# Side-chain choices in a nanobody against a GYD domain-containing protein

The target was a GYD domain-containing protein from Alphaproteobacteria.

Target sequence: MHKYVVLGKTSKEFSSSMVSKPQNRKEIVAPFVESLGGNLLEMLYLNHPEISAVAILEGPNDEAVASMTGIIKASGMFDDLNWYRAFDSGELKQIYEVASTKMTEYVSARSFVEND

Starting nanobody, numbered sequentially along the chain: EVQLVESGGGVVQPGRSLRLSCAASGFPLGLFGMHWVRQAPGKGLEWIGNIVFGGKTYYNPSLKSLVTISRDDSTNTLYLQMNSLRAEDTAIYYCARDYFAFSFTPNPDLDFGSWGKGTLVTVSS

Structure prediction before any mutation:
Amino acid sequence: MHKYVVLGKTSKEFSSSMVSKPQNRKEIVAPFVESLGGNLLEMLYLNHPEISAVAILEGPNDEAVASMTGIIKASGMFDDLNWYRAFDSGELKQIYEVASTKMTEYVSARSFVEND
Amino acid sequence: EVQLVESGGGVVQPGRSLRLSCAASGFPLGLFGMHWVRQAPGKGLEWIGNIVFGGKTYYNPSLKSLVTISRDDSTNTLYLQMNSLRAEDTAIYYCARDYFAFSFTPNPDLDFGSWGKGTLVTVSS
């Protein structure tokens, strides 16, 4: 399971519907996310003109998360909705350990070619 | 624009069957919980049932044996099949959509985001 961050701009319809019939949207959306193999960890709402919703979720792969967000976008509740593969701090360290190793290999190979 | 347009109403004799349609536009019908509700003359609204995201149906227990709700996602149309009609089934029949997508449960509270204008069914000899 991979972590993802989803950033969205809630639509006018979302706001109107929430005023008319308030809901805990995490509780309602979580079963849908689970039906596509995911796990909804957090759902937060911001007072920001372009990014008014943030979700943190786990998904099995990019295709599943792209499908989830595509379906959610089709519901009309968001004017914009984008997903991003995310890495926690430990995962980021591991990524840079690989990069550090590859940089050393690249520099060594480059120095050999240039000295000859 | 979300729109719901019911059709298929009219005068029908007791004991007959009738299928009502609800044409939805402006949203993908299959992503929302969709409901049928009726109002008999001089009475309040009565929830008939719904079909939720994923296709499961829930019914008012008093009507469960008499009605079937279905949908066709390719035509964006909701249906209500009614059997063994009685004079007390005379009513205006409405379809309605939940406020939000992805409902998995019955929601009989009659508080819905969008309503059709209704279609009249008269059961009369």

Every structure and binding effect described here was predicted by computation rather than measured.

## Contacts around target Lys21 and Met77

The Asp109Asn variant of the binder lost predicted affinity relative to the starting sequence, its parent. Asp109, in the CDR3 loop, had formed a salt bridge with target Lys21, whereas the variant could not be placed on the target with confidence. Asparagine has nearly the shape of aspartate but no charge, which suggested that the charge mattered.

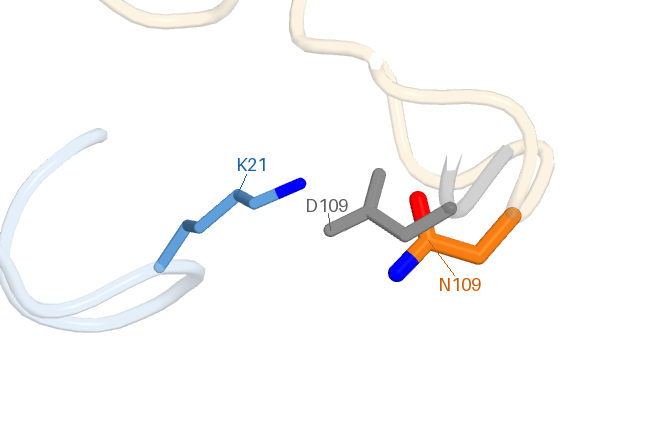
Asp109Asn beside target Lys21, with the old side chain in gray, the new one in orange and the target in blue. Throughout, dashed lines are the polar contacts of just the one model drawn; some don't hold up in repeat predictions, and the text doesn't count them.

The Tyr99Phe change, also in CDR3, seemed to hurt predicted binding. Tyr99 had rested against target Ser17, Ser20 and Lys21. Phenylalanine keeps the ring but lacks the hydroxyl, so it may have suited this polar patch less well, although no reliable model of the complex emerged to show how.

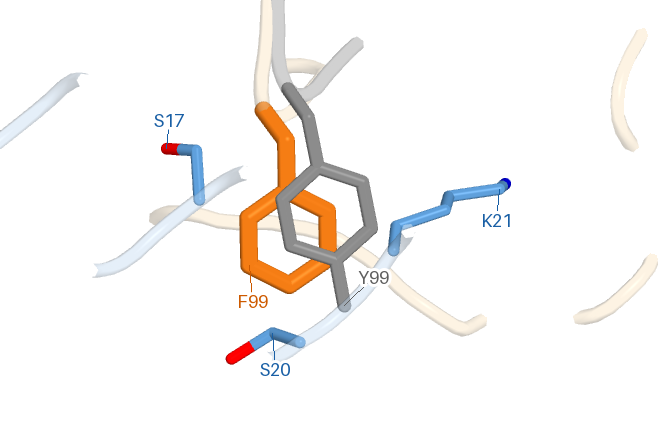
Tyr99Phe with target Ser17, Ser20 and Lys21.

Variant Phe32Thr, in the binder's CDR1 loop, was predicted to be affinity-lowering. The phenylalanine had lain against target Ser75 and Met77, and without it the binding geometry was uncertain. Aromatic rings pair well with methionine, and a short, polar threonine probably could not cover the same surface.

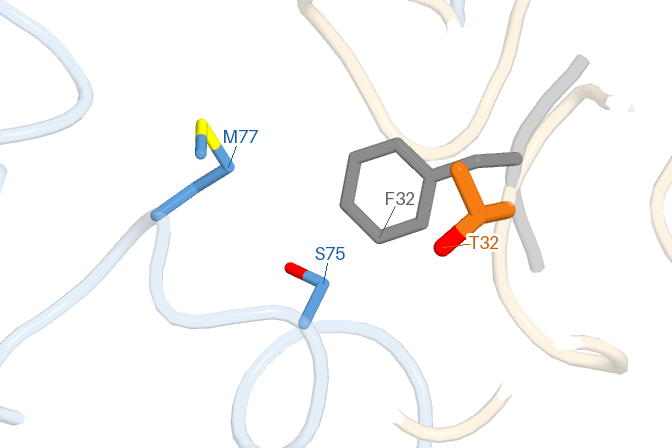
Binder mutation Phe32Thr with target Ser75 and Met77.

## The surface at target Pro31

In this binder, Phe104Val boosted predicted binding and was carried forward. The CDR3 phenylalanine had contacted Pro31 and Phe32 on a target helix, while valine made no lasting contact. Nearby, however, binder Ala101 gained a backbone hydrogen bond to target Arg25. Removing the bulky ring may have let the loop settle more favorably, outweighing the lost packing.

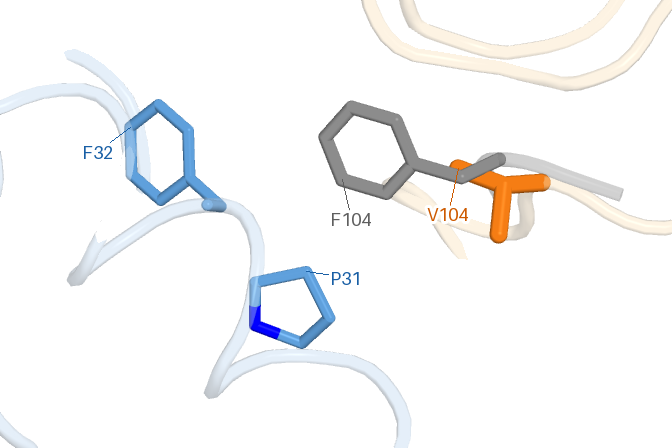
Phe104Val with target Pro31 and Phe32.

The binder bearing Val104Gln was predicted to engage the target more tightly than its valine parent, and Gln104 entered the parent sequence. Where valine had made no steady contact, glutamine only grazed target Pro31, too little to explain the gain. A polar side chain may simply have been better suited to a position left largely facing water.

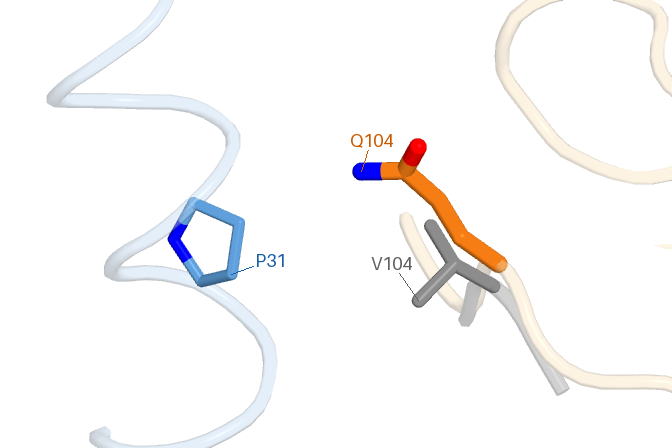
Val104Gln beside target Pro31.

## The target's polar patch and Ile71 helix

The Tyr99Val variant lost much of the new parent's predicted affinity. Valine still met target Ser17 and Lys21 but no longer reached Ser20. Its short, branched side chain was probably a poor substitute for a broad ring. Taken with Tyr99Phe, this suggested that both the size and the hydroxyl of tyrosine contributed.

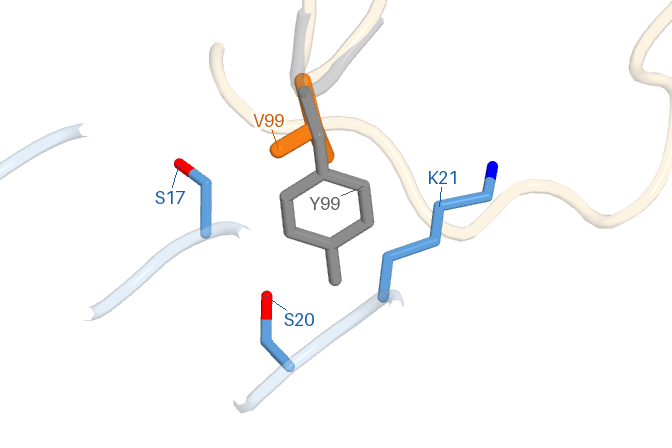
Tyr99Val with target Ser17, Ser20 and Lys21.

The Leu31Met change in CDR1 seemed to hurt modelled binding badly. Leucine had fitted against Ile71, Ala74 and Ser75 on a target helix, and methionine retained only Ile71. Since both side chains are hydrophobic, shape was the likely difference: forked leucine could span neighboring helical turns in a way that the flexible, unbranched methionine did not.

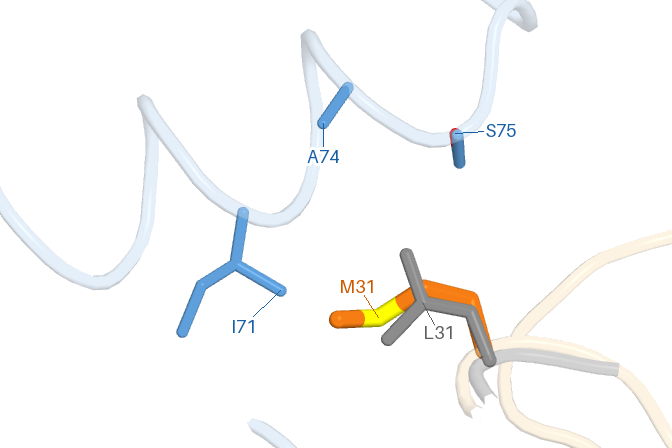
Leu31Met with target Ile71, Ala74 and Ser75.

Variant Arg97Tyr was computed to be strongly affinity-lowering. Arg97, at the base of CDR3, had made a salt bridge with target Glu13. Tyrosine offers no positive charge to a glutamate, and the loss of that pairing may explain why the variant had no well-defined position on the target.

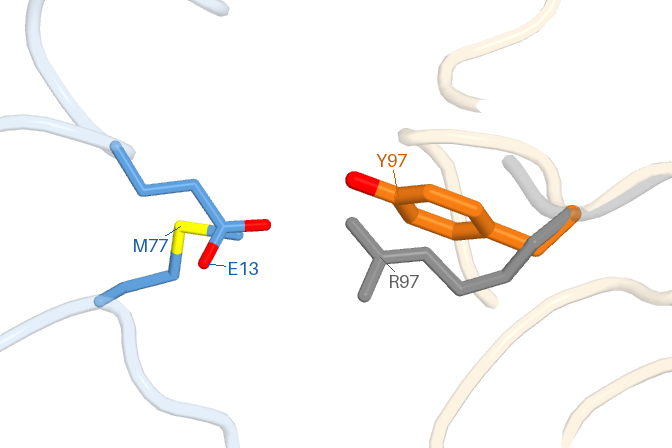
Arg97Tyr superimposed on the parent's pose, with target Glu13 and Met77.

In this binder, Asp111Trp sharply reduced predicted binding. Asp111, late in CDR3, had lain against target Lys21 and shared a backbone hydrogen bond with it. The variant gave no trustworthy bound structure, but a large indole could plausibly have crowded this close approach, besides removing a negative charge near the lysine.

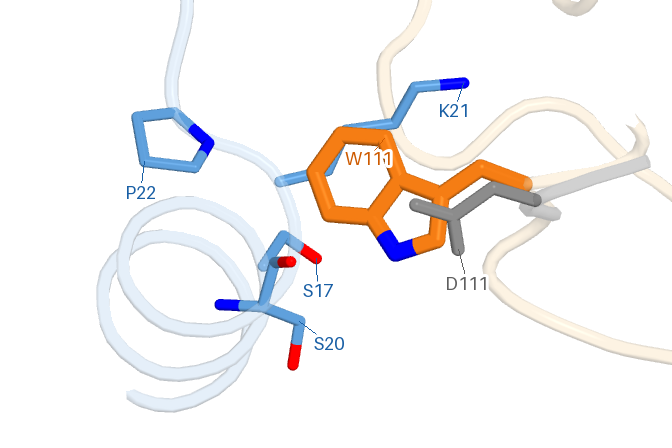
Asp111Trp superimposed on the parent's pose, with target Ser17, Ser20, Lys21 and Pro22.

The binder bearing Asp111Ile was expected to hold the target far less tightly than the parent sequence did, and its placement was again uncertain. Isoleucine is much smaller than tryptophan, so bulk alone was an unlikely explanation for both results. Each mutation put a hydrophobic group in place of a small acid beside target Lys21, and each may have disturbed the geometry of the backbone hydrogen bond.

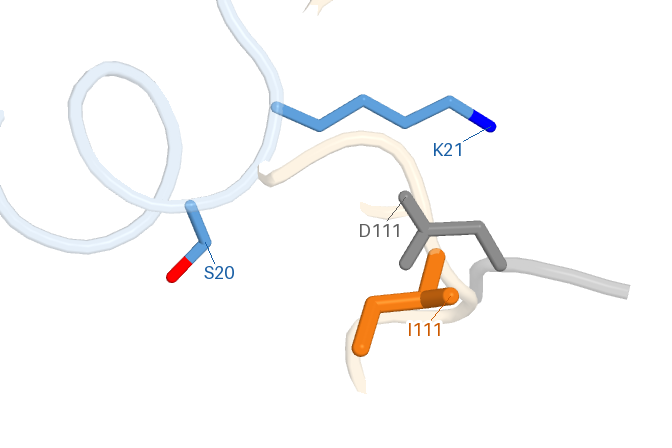
Asp111Ile superimposed on the parent's pose, with target Ser20 and Lys21.

## CDR3 against target Lys21, Arg25 and Met77

The Ala101Pro variant gained predicted affinity, and Pro101 joined Gln104 in the parent sequence. Proline preserved alanine's backbone hydrogen bond to target Arg25 and added packing against target Ser75 and Met77. Its ring probably filled space that a methyl group left open. Because proline restricts backbone rotation, it may also have steadied CDR3 in its bound shape.

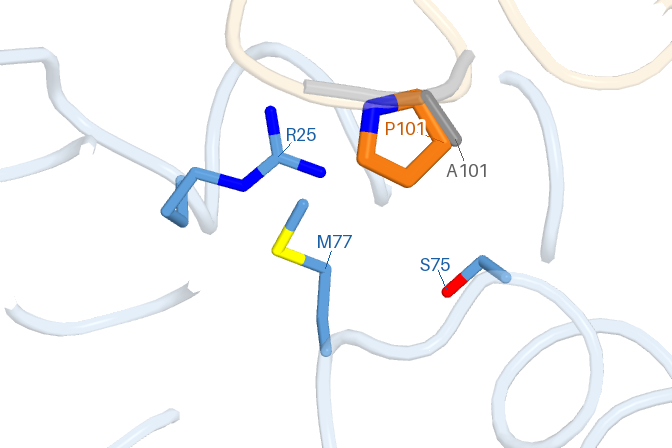
Ala101Pro with target Arg25, Ser75 and Met77.

The neighboring Phe100Asn change seemed to do severe harm to predicted binding. Phe100 had nestled among target Phe14, Ser17, Met18, Gln23, Arg25 and Met77, whereas the asparagine variant found no dependable binding mode. A site lined partly by an aromatic ring and methionines presumably offered little to a small, polar amide.

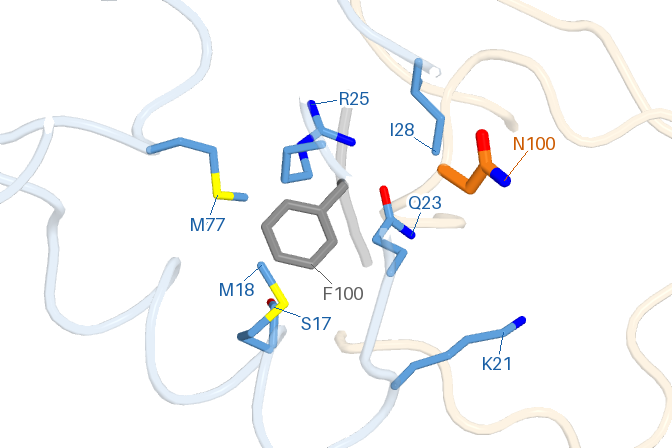
Phe100Asn superimposed on the parent's pose, with target residues including Met18, Gln23, Arg25 and Met77.

Variant Phe100Ser was classed as affinity-lowering in the predictions. Serine only brushed target Ser17, Gln23, Arg25 and Met77, and lost the ring's contacts with Phe14 and Met18. Binder Phe102 picked up a contact with target Ser75, but this apparently could not make up for an underfilled pocket.

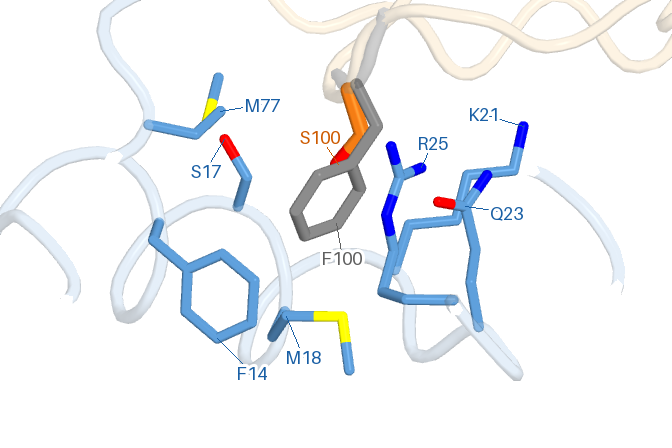
Phe100Ser with target residues including Phe14, Ser17, Met18, Gln23, Arg25 and Met77.

In this binder, Phe100Met left predicted binding about the same, and the parent sequence kept Phe100. Methionine reached all the target residues that phenylalanine had, and binder Phe102 again gained contact with target Ser75. The pocket therefore appeared to need hydrophobic bulk and reach more than an aromatic ring as such.

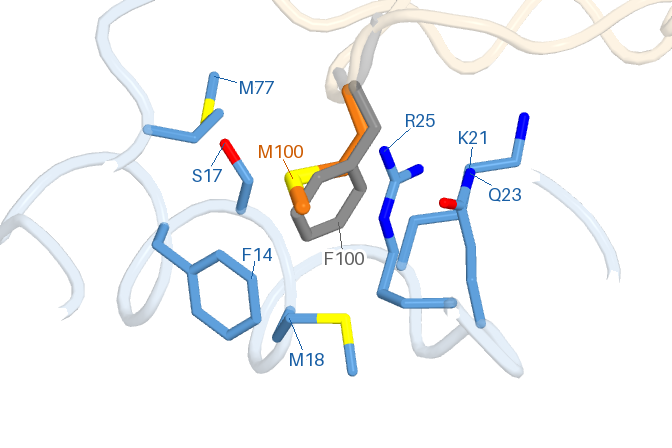
Phe100Met with target residues including Phe14, Ser17, Met18, Gln23, Arg25 and Met77.

The binder bearing Asp109Lys was modelled as engaging the target far less tightly than the parent sequence. The salt bridge to target Lys21 disappeared, the new lysine found no stable partner, and binder Asp111 also lost its packing against Lys21. Repulsion between like charges may have spread the damage. As with Asp109Asn, the result pointed to a need for negative charge here.

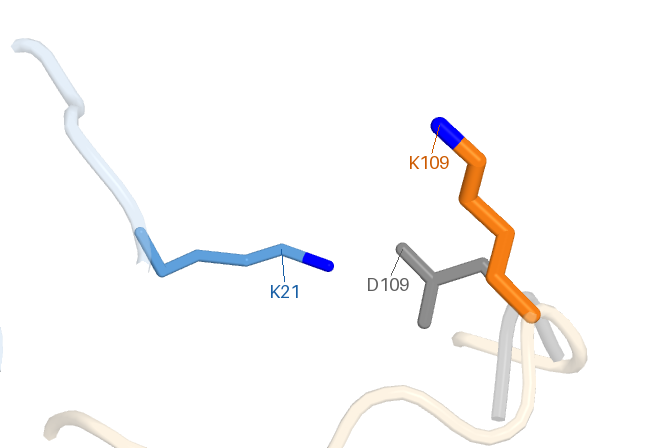
Asp109Lys beside target Lys21.

The Phe100Val variant suffered a large loss of predicted affinity. Of the target residues that had surrounded phenylalanine, valine contacted only Arg25. Hydrophobic character alone thus seemed insufficient: like asparagine and serine, and unlike methionine, valine was probably too short to fill the pocket.

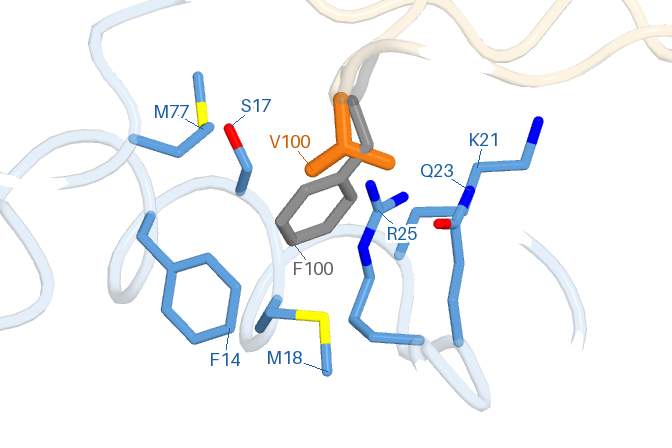
Phe100Val with target residues including Phe14, Met18, Arg25 and Met77.

## The interface as a whole

The best design of the series carried Ala101Pro + Phe104Gln, with position 104 reached by way of valine. Its predicted binding was far better than that of the starting nanobody, and its interface was modelled with confidence.

Final sequence: EVQLVESGGGVVQPGRSLRLSCAASGFPLGLFGMHWVRQAPGKGLEWIGNIVFGGKTYYNPSLKSLVTISRDDSTNTLYLQMNSLRAEDTAIYYCARDYFPFSQTPNPDLDFGSWGKGTLVTVSS

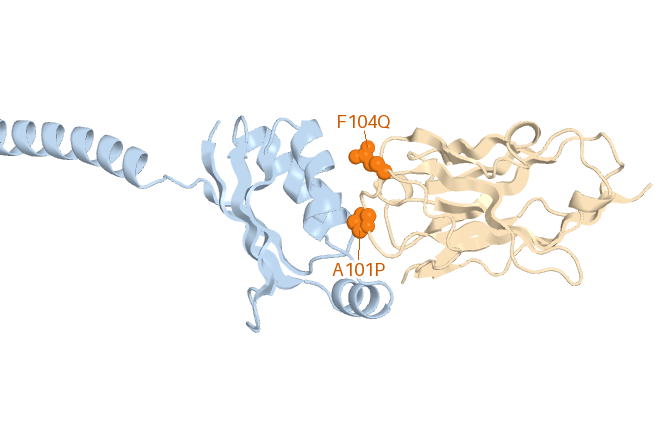
The final complex, with the target in pale blue, the binder in pale orange and the side chains of Ala101Pro + Phe104Gln as orange spheres.

The predictions favored a long hydrophobic side chain at binder position 100, either phenylalanine or methionine, reaching target Phe14, Met18 and Met77. Next to it they preferred proline to alanine at 101. In CDR1, leucine at 31 suited the target's Ile71 helix better than methionine, and phenylalanine at 32 suited target Ser75 and Met77 better than threonine. Binder Pro28, Phe53 and Phe102 supplied further nonpolar contacts in the final model but were never varied.

On the polar part of the site, the predictions favored binder Arg97 opposite target Glu13, binder Asp109 and Asp111 around target Lys21, and binder Tyr99 across target Ser17, Ser20 and Lys21. At binder position 104 they preferred glutamine to valine and valine to phenylalanine, even though the ring touched the target most. The changes they disfavored were removing or reversing those charges, trimming Tyr99, and placing a short side chain, whether polar or hydrophobic, at position 100.